Designing a minibinder for an HTH cro/C1-type domain-containing protein

The target is an HTH cro/C1-type domain-containing protein, represented by this sequence: MTIRINLDVMMAKRKIGVGELAEQIGITPANVSILKNGRAKAVRFTTLDAICKALDCQPGDILEWEDDD

The binder starts as: SSPEERREYLRLAARLAGAYRRRGLSLRELAAELREVDPEAVDPDDPDEPVIPLEPSPEVIAAFRRVGRRILAARQ

Co-folded model of the target and the binder:
């Protein structure tokens, strides 16, 4: 019962890896991996803004409801 | 929380994030409300900035619904 930040599709479309994305948005590669894997507990508005700029997308493109059972 | 409440929370979070990017949106009022119900939902480096909890409590969902809706409506 979780909201996830789905980076996989946009990272593939932009051909940007975890290390490069981390550098562009100013967080560690470990933190990008936590976001990517659905392990994050929360996300800052500033981080989400930076992700959307780096991936040229909108917040609604990457915020998804995840149906966990 | 119900599926409808969770979907509304997602929609509000996305709309607030979009409005935040436009630089015309203050989230101070939301942060103030969140400090009362879940201090973990506020940026530890800036108490006037909320974060978006990805596993929100019912109280956080209610704060987003009440205050987030008001913030978005005021932009009209």
């Amino acid at each position: 019962m979780t909201i996830r930040i789905n980076l996989d599709v946009m990272m593939a479309k932009r051909k940007i890896g975890v290390g490069e994305l981390a550098e562009q948005i100013g967080i560690t590669p470990a933190n990008v991996s936590i976001l990517k894997n659905g392990r994050a507990k929360a996300v800052r508005f500033t981080t989400l803004d930076a992700i959307c700029k780096a991936l040229d997308c909108q917040p609604g493109d990457i915020l998804e409801w995840e149906d966990d059972d | 929380s119900s599926p409808e409440e969770r979907r509304e929370y997602l929609r509000l979070a996305a709309r607030l994030a979009g409005a935040y990017r436009r630089r015309g949106l203050s989230l101070r009022e939301l942060a103030a409300e969140l400090r009362e119900v879940d201090p973990e939902a506020v940026d530890p480096d800036d108490p006037d900035e909320p974060v978006i909890p990805l596993e929100p409590s019912p109280e956080v969902i209610a704060a987003f619904r009440r205050v987030g809706r008001r913030i978005l409506a005021a932009r009209q």

All structures and binding outcomes here are computed, and none is measured by experiment.

The first design carries A14I, and its predicted binding outperforms that of the starting sequence. In the binder's first helix, alanine only grazes target P59, G60 and L63, whereas isoleucine rests firmly against them. The larger hydrophobic side chain probably fills space that alanine leaves open. This becomes the working design.

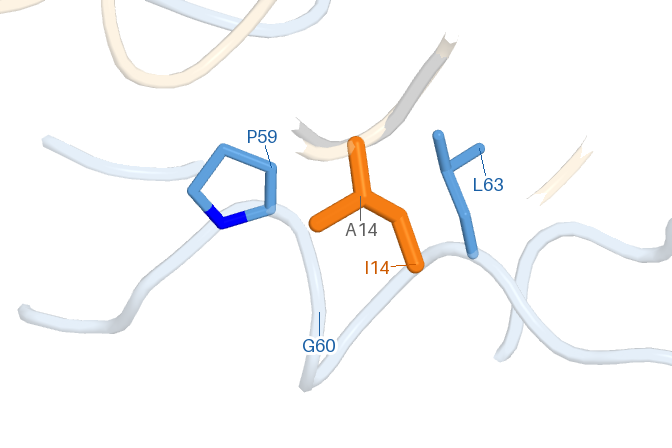
A14I is shown beside target P59, G60 and L63, with the old side chain gray, the new one orange and target residues blue. The close-ups each come from a single predicted structure, whose polar contacts are dashed; the text goes by what most predictions agree on, which may be fewer bonds.

For I14A, I52V and P53V together, the predicted change is a decrease in binding. Position 14 gives up target G60 and L63. In the binder's strand, V52 keeps the backbone hydrogen bond to target V43 but stops packing against that residue, while position 53 stays marginal. Lost hydrophobic contact is a likely cause, since alanine at 14 is already known to fare worse. The working design is unchanged.

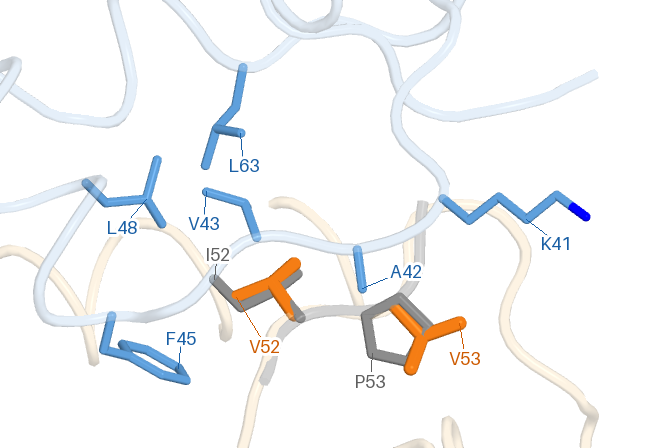
I52V and P53V are shown with target K41, A42, V43 and F45.

What Y20R with I52Q produces is far weaker predicted binding. In the first helix, tyrosine lies against target F45 and T46, but arginine retains only F45. Q52 keeps the contacts of isoleucine, yet sets a polar amide against the nonpolar target residues V43 and F45. Either change could be costly, and neither is kept.

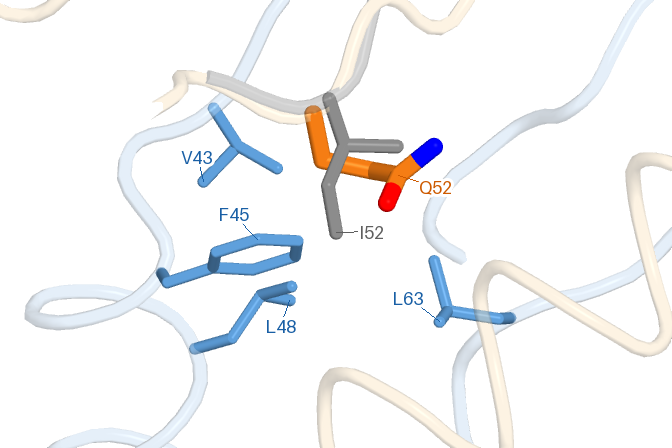
I52Q is shown with target V43, F45, L48 and L63.

The R6M and V51F variant roughly matches the working design in predicted binding. Position 6, early in the first helix, trades target M1 for I3 and stays against W65. F51 meets target A42 and R44 as valine does. Binder P3 gains target M1, but binder D45 loses its salt bridge to target R44, and binder L54 its backbone hydrogen bond to target I3. Gains and losses may cancel, and the pair is set aside.

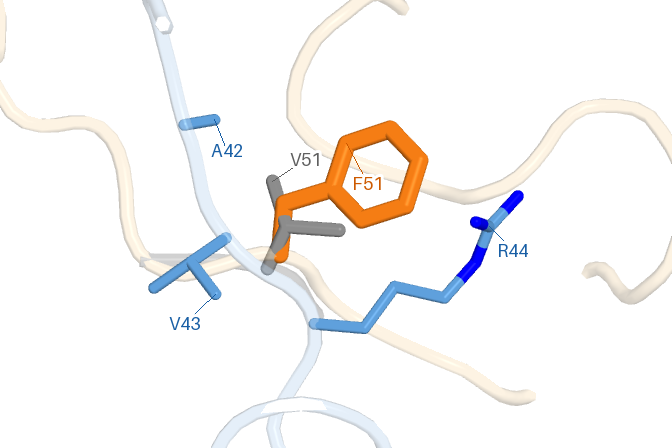
V51F is shown with target A42, V43 and R44.

With I14M, L27M and L54Q, computed binding decreases. M14 loses target P59, while M27, in a loop, still meets target F45. The largest rearrangement is at loop position 54, where glutamine preserves the backbone hydrogen bonds and adds a bond to the backbone of target G38, but forfeits leucine's packing against target I3, I5, A40 and A42. The polar bond may be poor compensation, although its effect is not isolated. All three substitutions are dropped.

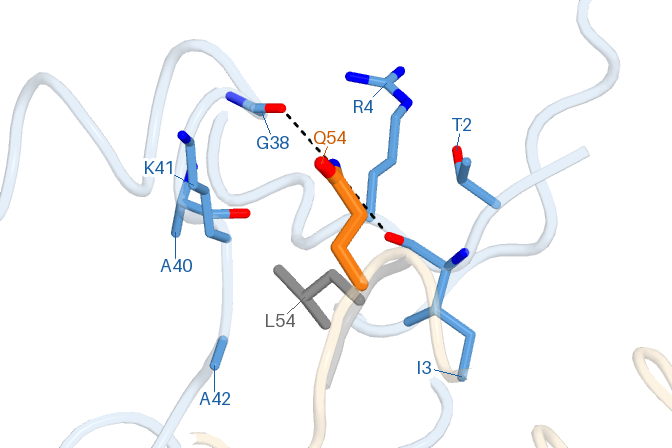
L54Q is shown with target T2, I3, G38, A40, K41 and A42.

Combining R6M with E55N produces tighter predicted binding. Methionine again lies against target I3 and W65, which plausibly suit a flexible nonpolar chain, and binder P3 picks up target M1. In the loop, N55 leaves target T2 and only brushes K41. This comparison cannot divide the credit, and both substitutions join A14I in the working design.

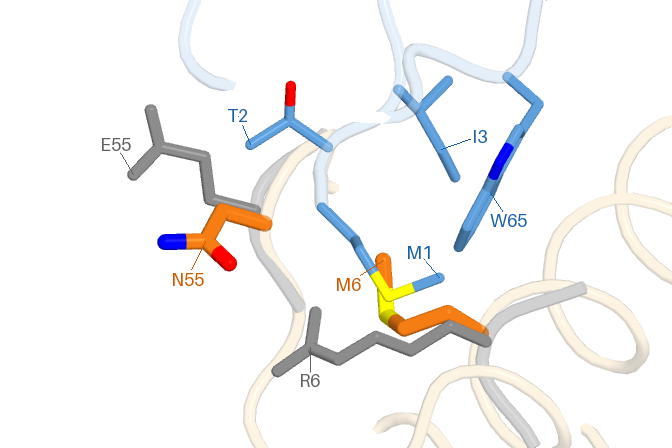
R6M and E55N are shown with target M1, T2, I3 and W65.

The Y20T and I52W variant falls far short of the working design in predicted binding. Tryptophan reaches further than isoleucine, adding target I3, L48 and L63. Threonine, however, loses the hold that Y20 has on target F45, T46 and D49, and binder I14, L16 and A17 also shed contacts. The bulky ring may displace the first helix, or the missing tyrosine may loosen it. The pair is discarded.

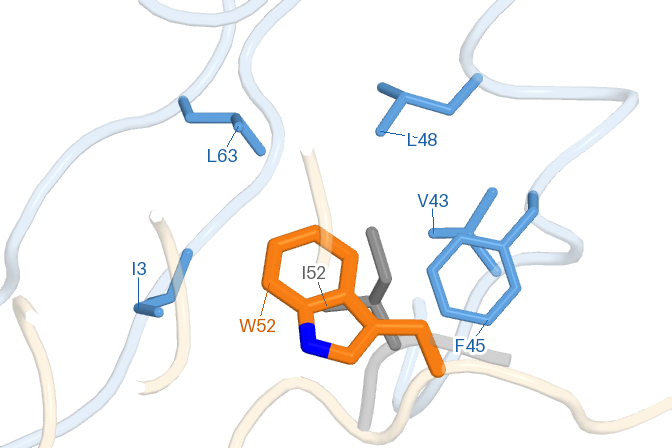
I52W is shown with target I3, V43, F45, L48 and L63.

For L27W with V51Y, the modelled effect is a decrease in binding. Leucine at 27 touches target F45, but tryptophan finds no stable contact. Y51 remains against target A42 and R44, while binder D43 loses its packing and D45 its salt bridge with that arginine. Disturbance at either site could account for the result, so the working design stands.

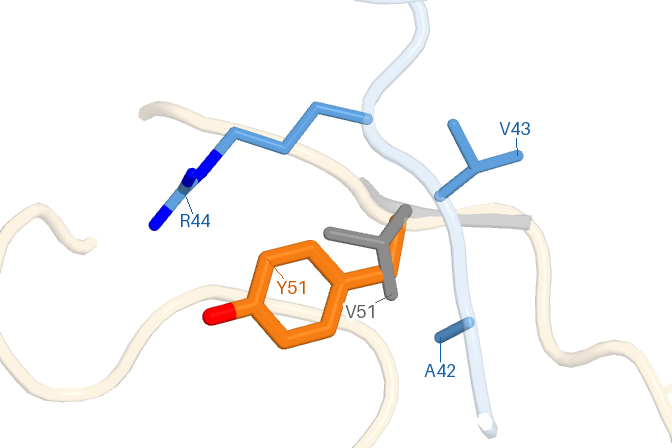
V51Y is shown with target A42, V43 and R44.

What I14H, Y20S and I52F produce is much weaker computed binding. Histidine keeps target P59 but loses G60 and L63, and serine makes no lasting contact. Phenylalanine adds target I3 and L63, yet binder R7 and L10 lose target W65. Extra bulk on the strand apparently cannot make up for a less engaged first helix. None of these is retained.

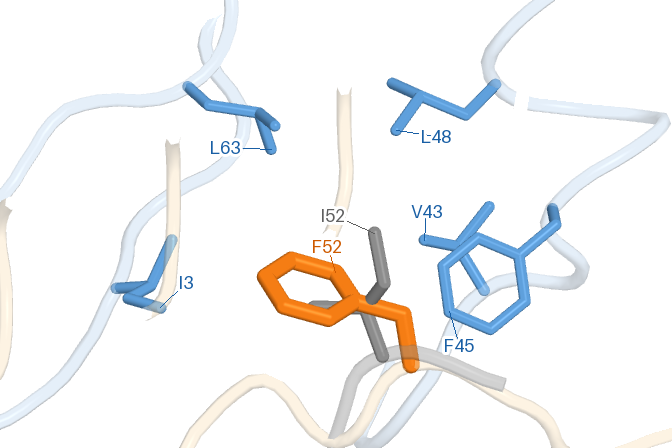
I52F is shown with target I3, V43, F45, L48 and L63.

The A17L variant is predicted to underperform the working design. Leucine meets the same target residues as alanine, F45, L48 and P59. One helical turn away, however, binder R21 loses its hydrogen bond to target Q58 and its contact with P59, and binder I52 no longer packs against target V43. The site seems to have room only for a small side chain, and alanine stays.

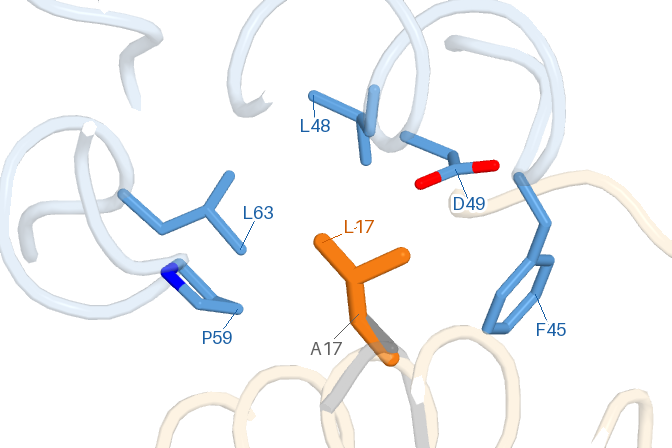
A17L is shown with target F45, L48, D49, P59 and L63.

For A74R, the prediction is essentially no change in binding. This position lies in the binder's third helix, where neither alanine nor arginine steadily touches the target, which probably explains the indifference. The substitution is not adopted.

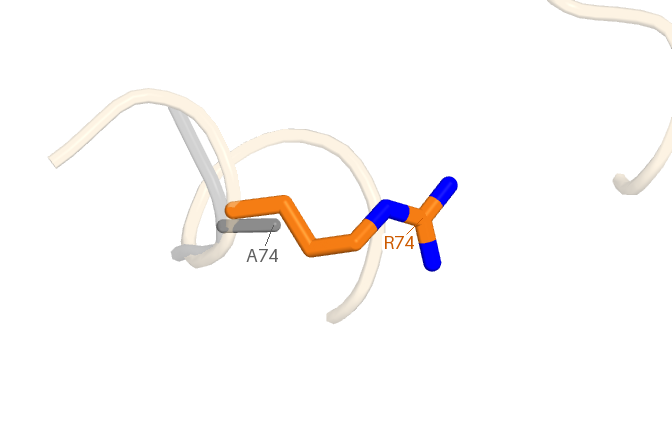
A74R is shown with no target residue near enough to draw.

Together, L16A and F64A produce weaker predicted binding. A16 still touches target F45, but position 64, in the third helix, loses its faint contact with that ring, and binder A17 loses target F45 and L48. Contacts gained elsewhere do not appear to compensate. The larger side chains may support the binder's hydrophobic surface around target F45, and both remain in place.

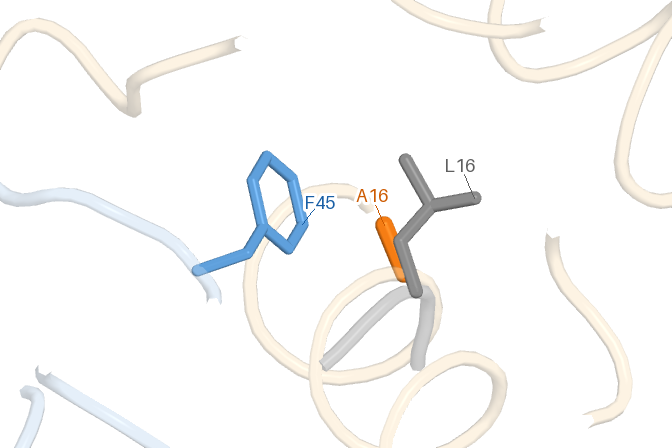
L16A is shown with target F45.

The variant with P3E, L16M and P44D trails the working design in modelled binding. E3 keeps target M1 and adds W65, and M16 stays against target F45. In the loop, D44 loses proline's slight contact with target R44, and the salt bridge from binder D45 to that arginine disappears. Since other packing is gained, the contacts give no clear explanation. The working design is kept.

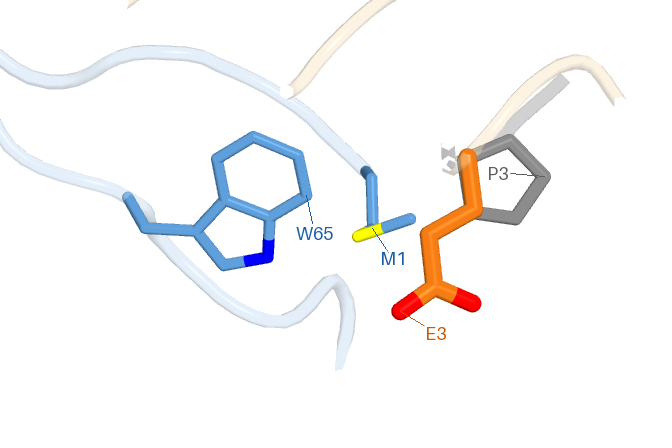
P3E is shown with target M1 and W65.

With Y20A and I52V, predicted binding decreases. Alanine no longer reaches target F45, T46 or D49. Valine keeps target F45 and the backbone hydrogen bond to V43, but loses its packing against V43. Removing the broad tyrosine ring is a plausible cause, though it is not tested alone. Neither substitution is carried forward from this design.

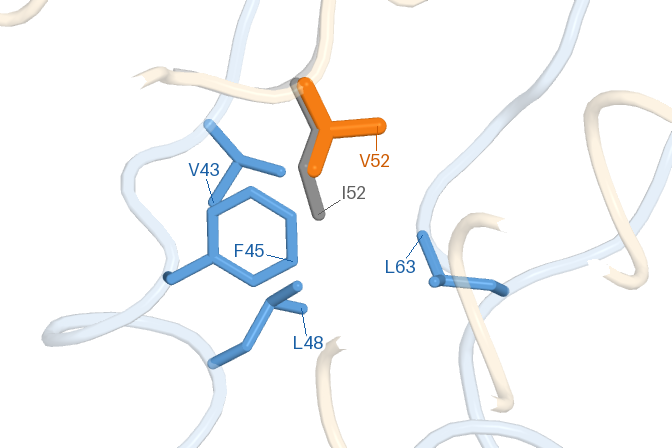
I52V is shown with target V43, F45, L48 and L63.

What V51M produces is practically unaltered predicted binding. Methionine keeps valine's contacts with target A42 and R44 and adds V43. As the aromatic substitutions here also suggest, a larger side chain at this strand position seems to offer little. Valine stays.

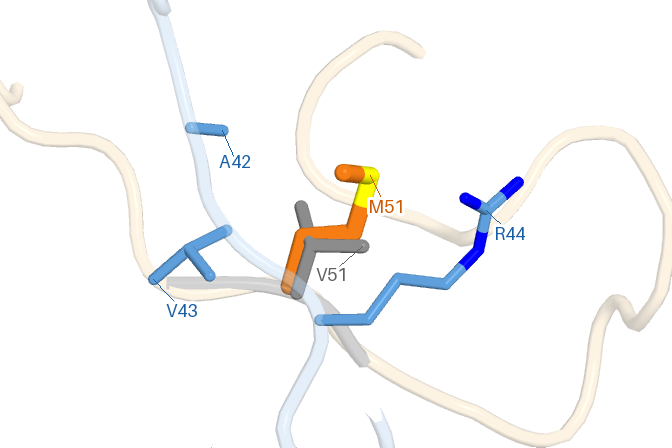
V51M is shown with target A42, V43 and R44.

The P3A, G18D and I52V variant outperforms the working design in predicted binding. Position 3 shifts from target M1 to W65, D18 only skims target P59 as glycine does, and V52 again gives up packing against target V43. Elsewhere, binder L30 gains target F45, and binder E49 lies against target R44 and hydrogen bonds to T46, while binder D45 loses its salt bridge. The gain may come from this rearrangement and cannot be assigned to one substitution. Valine at 52 appears tolerable, which points toward its companions in the earlier losses. All three enter the working design.

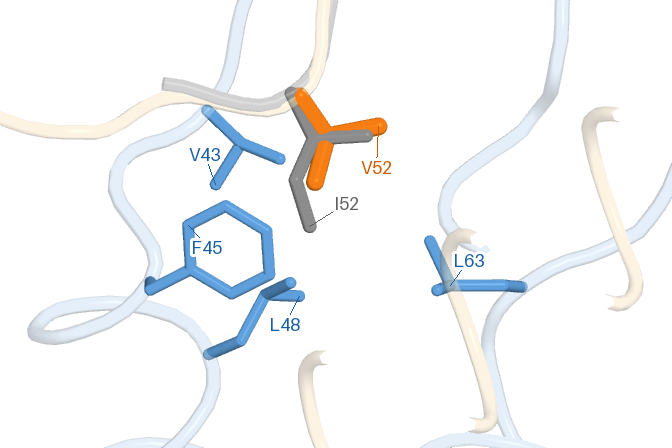
I52V is shown beside target V43, F45, L48 and L63.

For the reversion M6R, the computed change is a decrease in binding. Arginine keeps target W65, packs against M1 and hydrogen bonds to its backbone. Meanwhile binder A3, Y20 and L30 lose target W65, D49 and F45, respectively. This single substitution supports methionine at 6, perhaps because it lets the helix sit better against the target. M6 is retained.

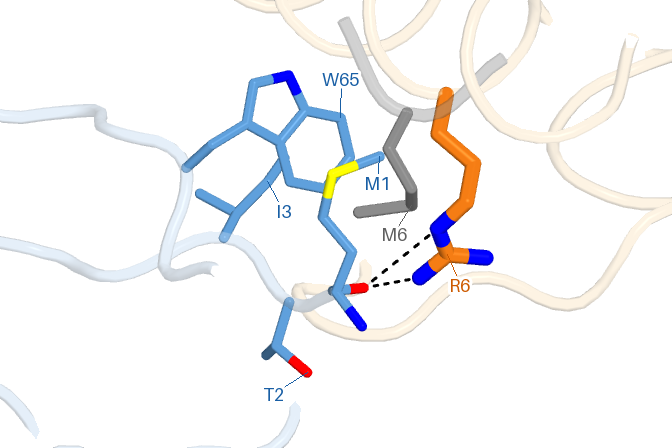
M6R is shown with target M1, T2, I3 and W65.

The best design overall carries P3A, R6M, A14I, G18D, I52V and E55N. It is predicted to bind far better than the start, with a confidently modelled interface. Its sequence is: SSAEEMREYLRLAIRLADAYRRRGLSLRELAAELREVDPEAVDPDDPDEPVVPLNPSPEVIAAFRRVGRRILAARQ

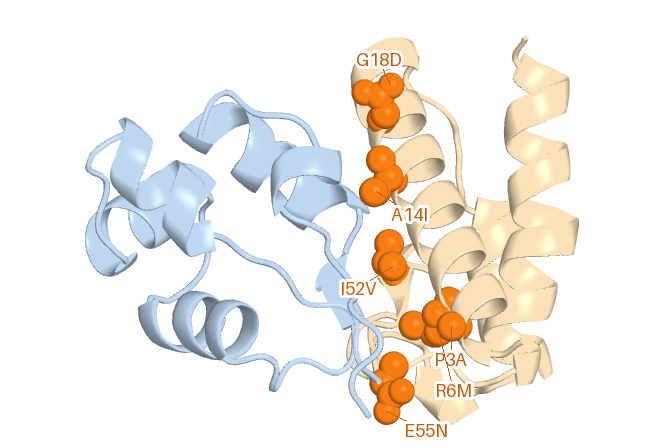
The whole final complex is shown with the target pale blue, the binder pale orange and side chains that differ from the start as orange spheres.

Against this target, the predictions favor a first helix with a closely fitted, largely nonpolar face. Single substitutions support methionine at binder position 6 against target W65, isoleucine at 14 against target G60 and L63, and a small alanine at 17 against target F45 and P59. Target F45 is central, surrounded also by binder L16, Y20, L27, L30, P50 and V52. Every design that replaces Y20 is predicted to bind more weakly, though each also alters position 52. Binder L10 adds hydrophobic packing and R21 a salt bridge to target D49, but neither is varied.

The predictions also favor backbone pairing from binder positions 50, 52 and 54, with valine or isoleucine at 52, leucine at 54, and acidic loop residues near target R44. They give no reason to enlarge position 51 or alter 74. They argue against bulk at 17 and, less certainly because the substitutions come in groups, against polar or aromatic residues at 52, glutamine at 54, tryptophan at 27, and trimming the side chains around target F45.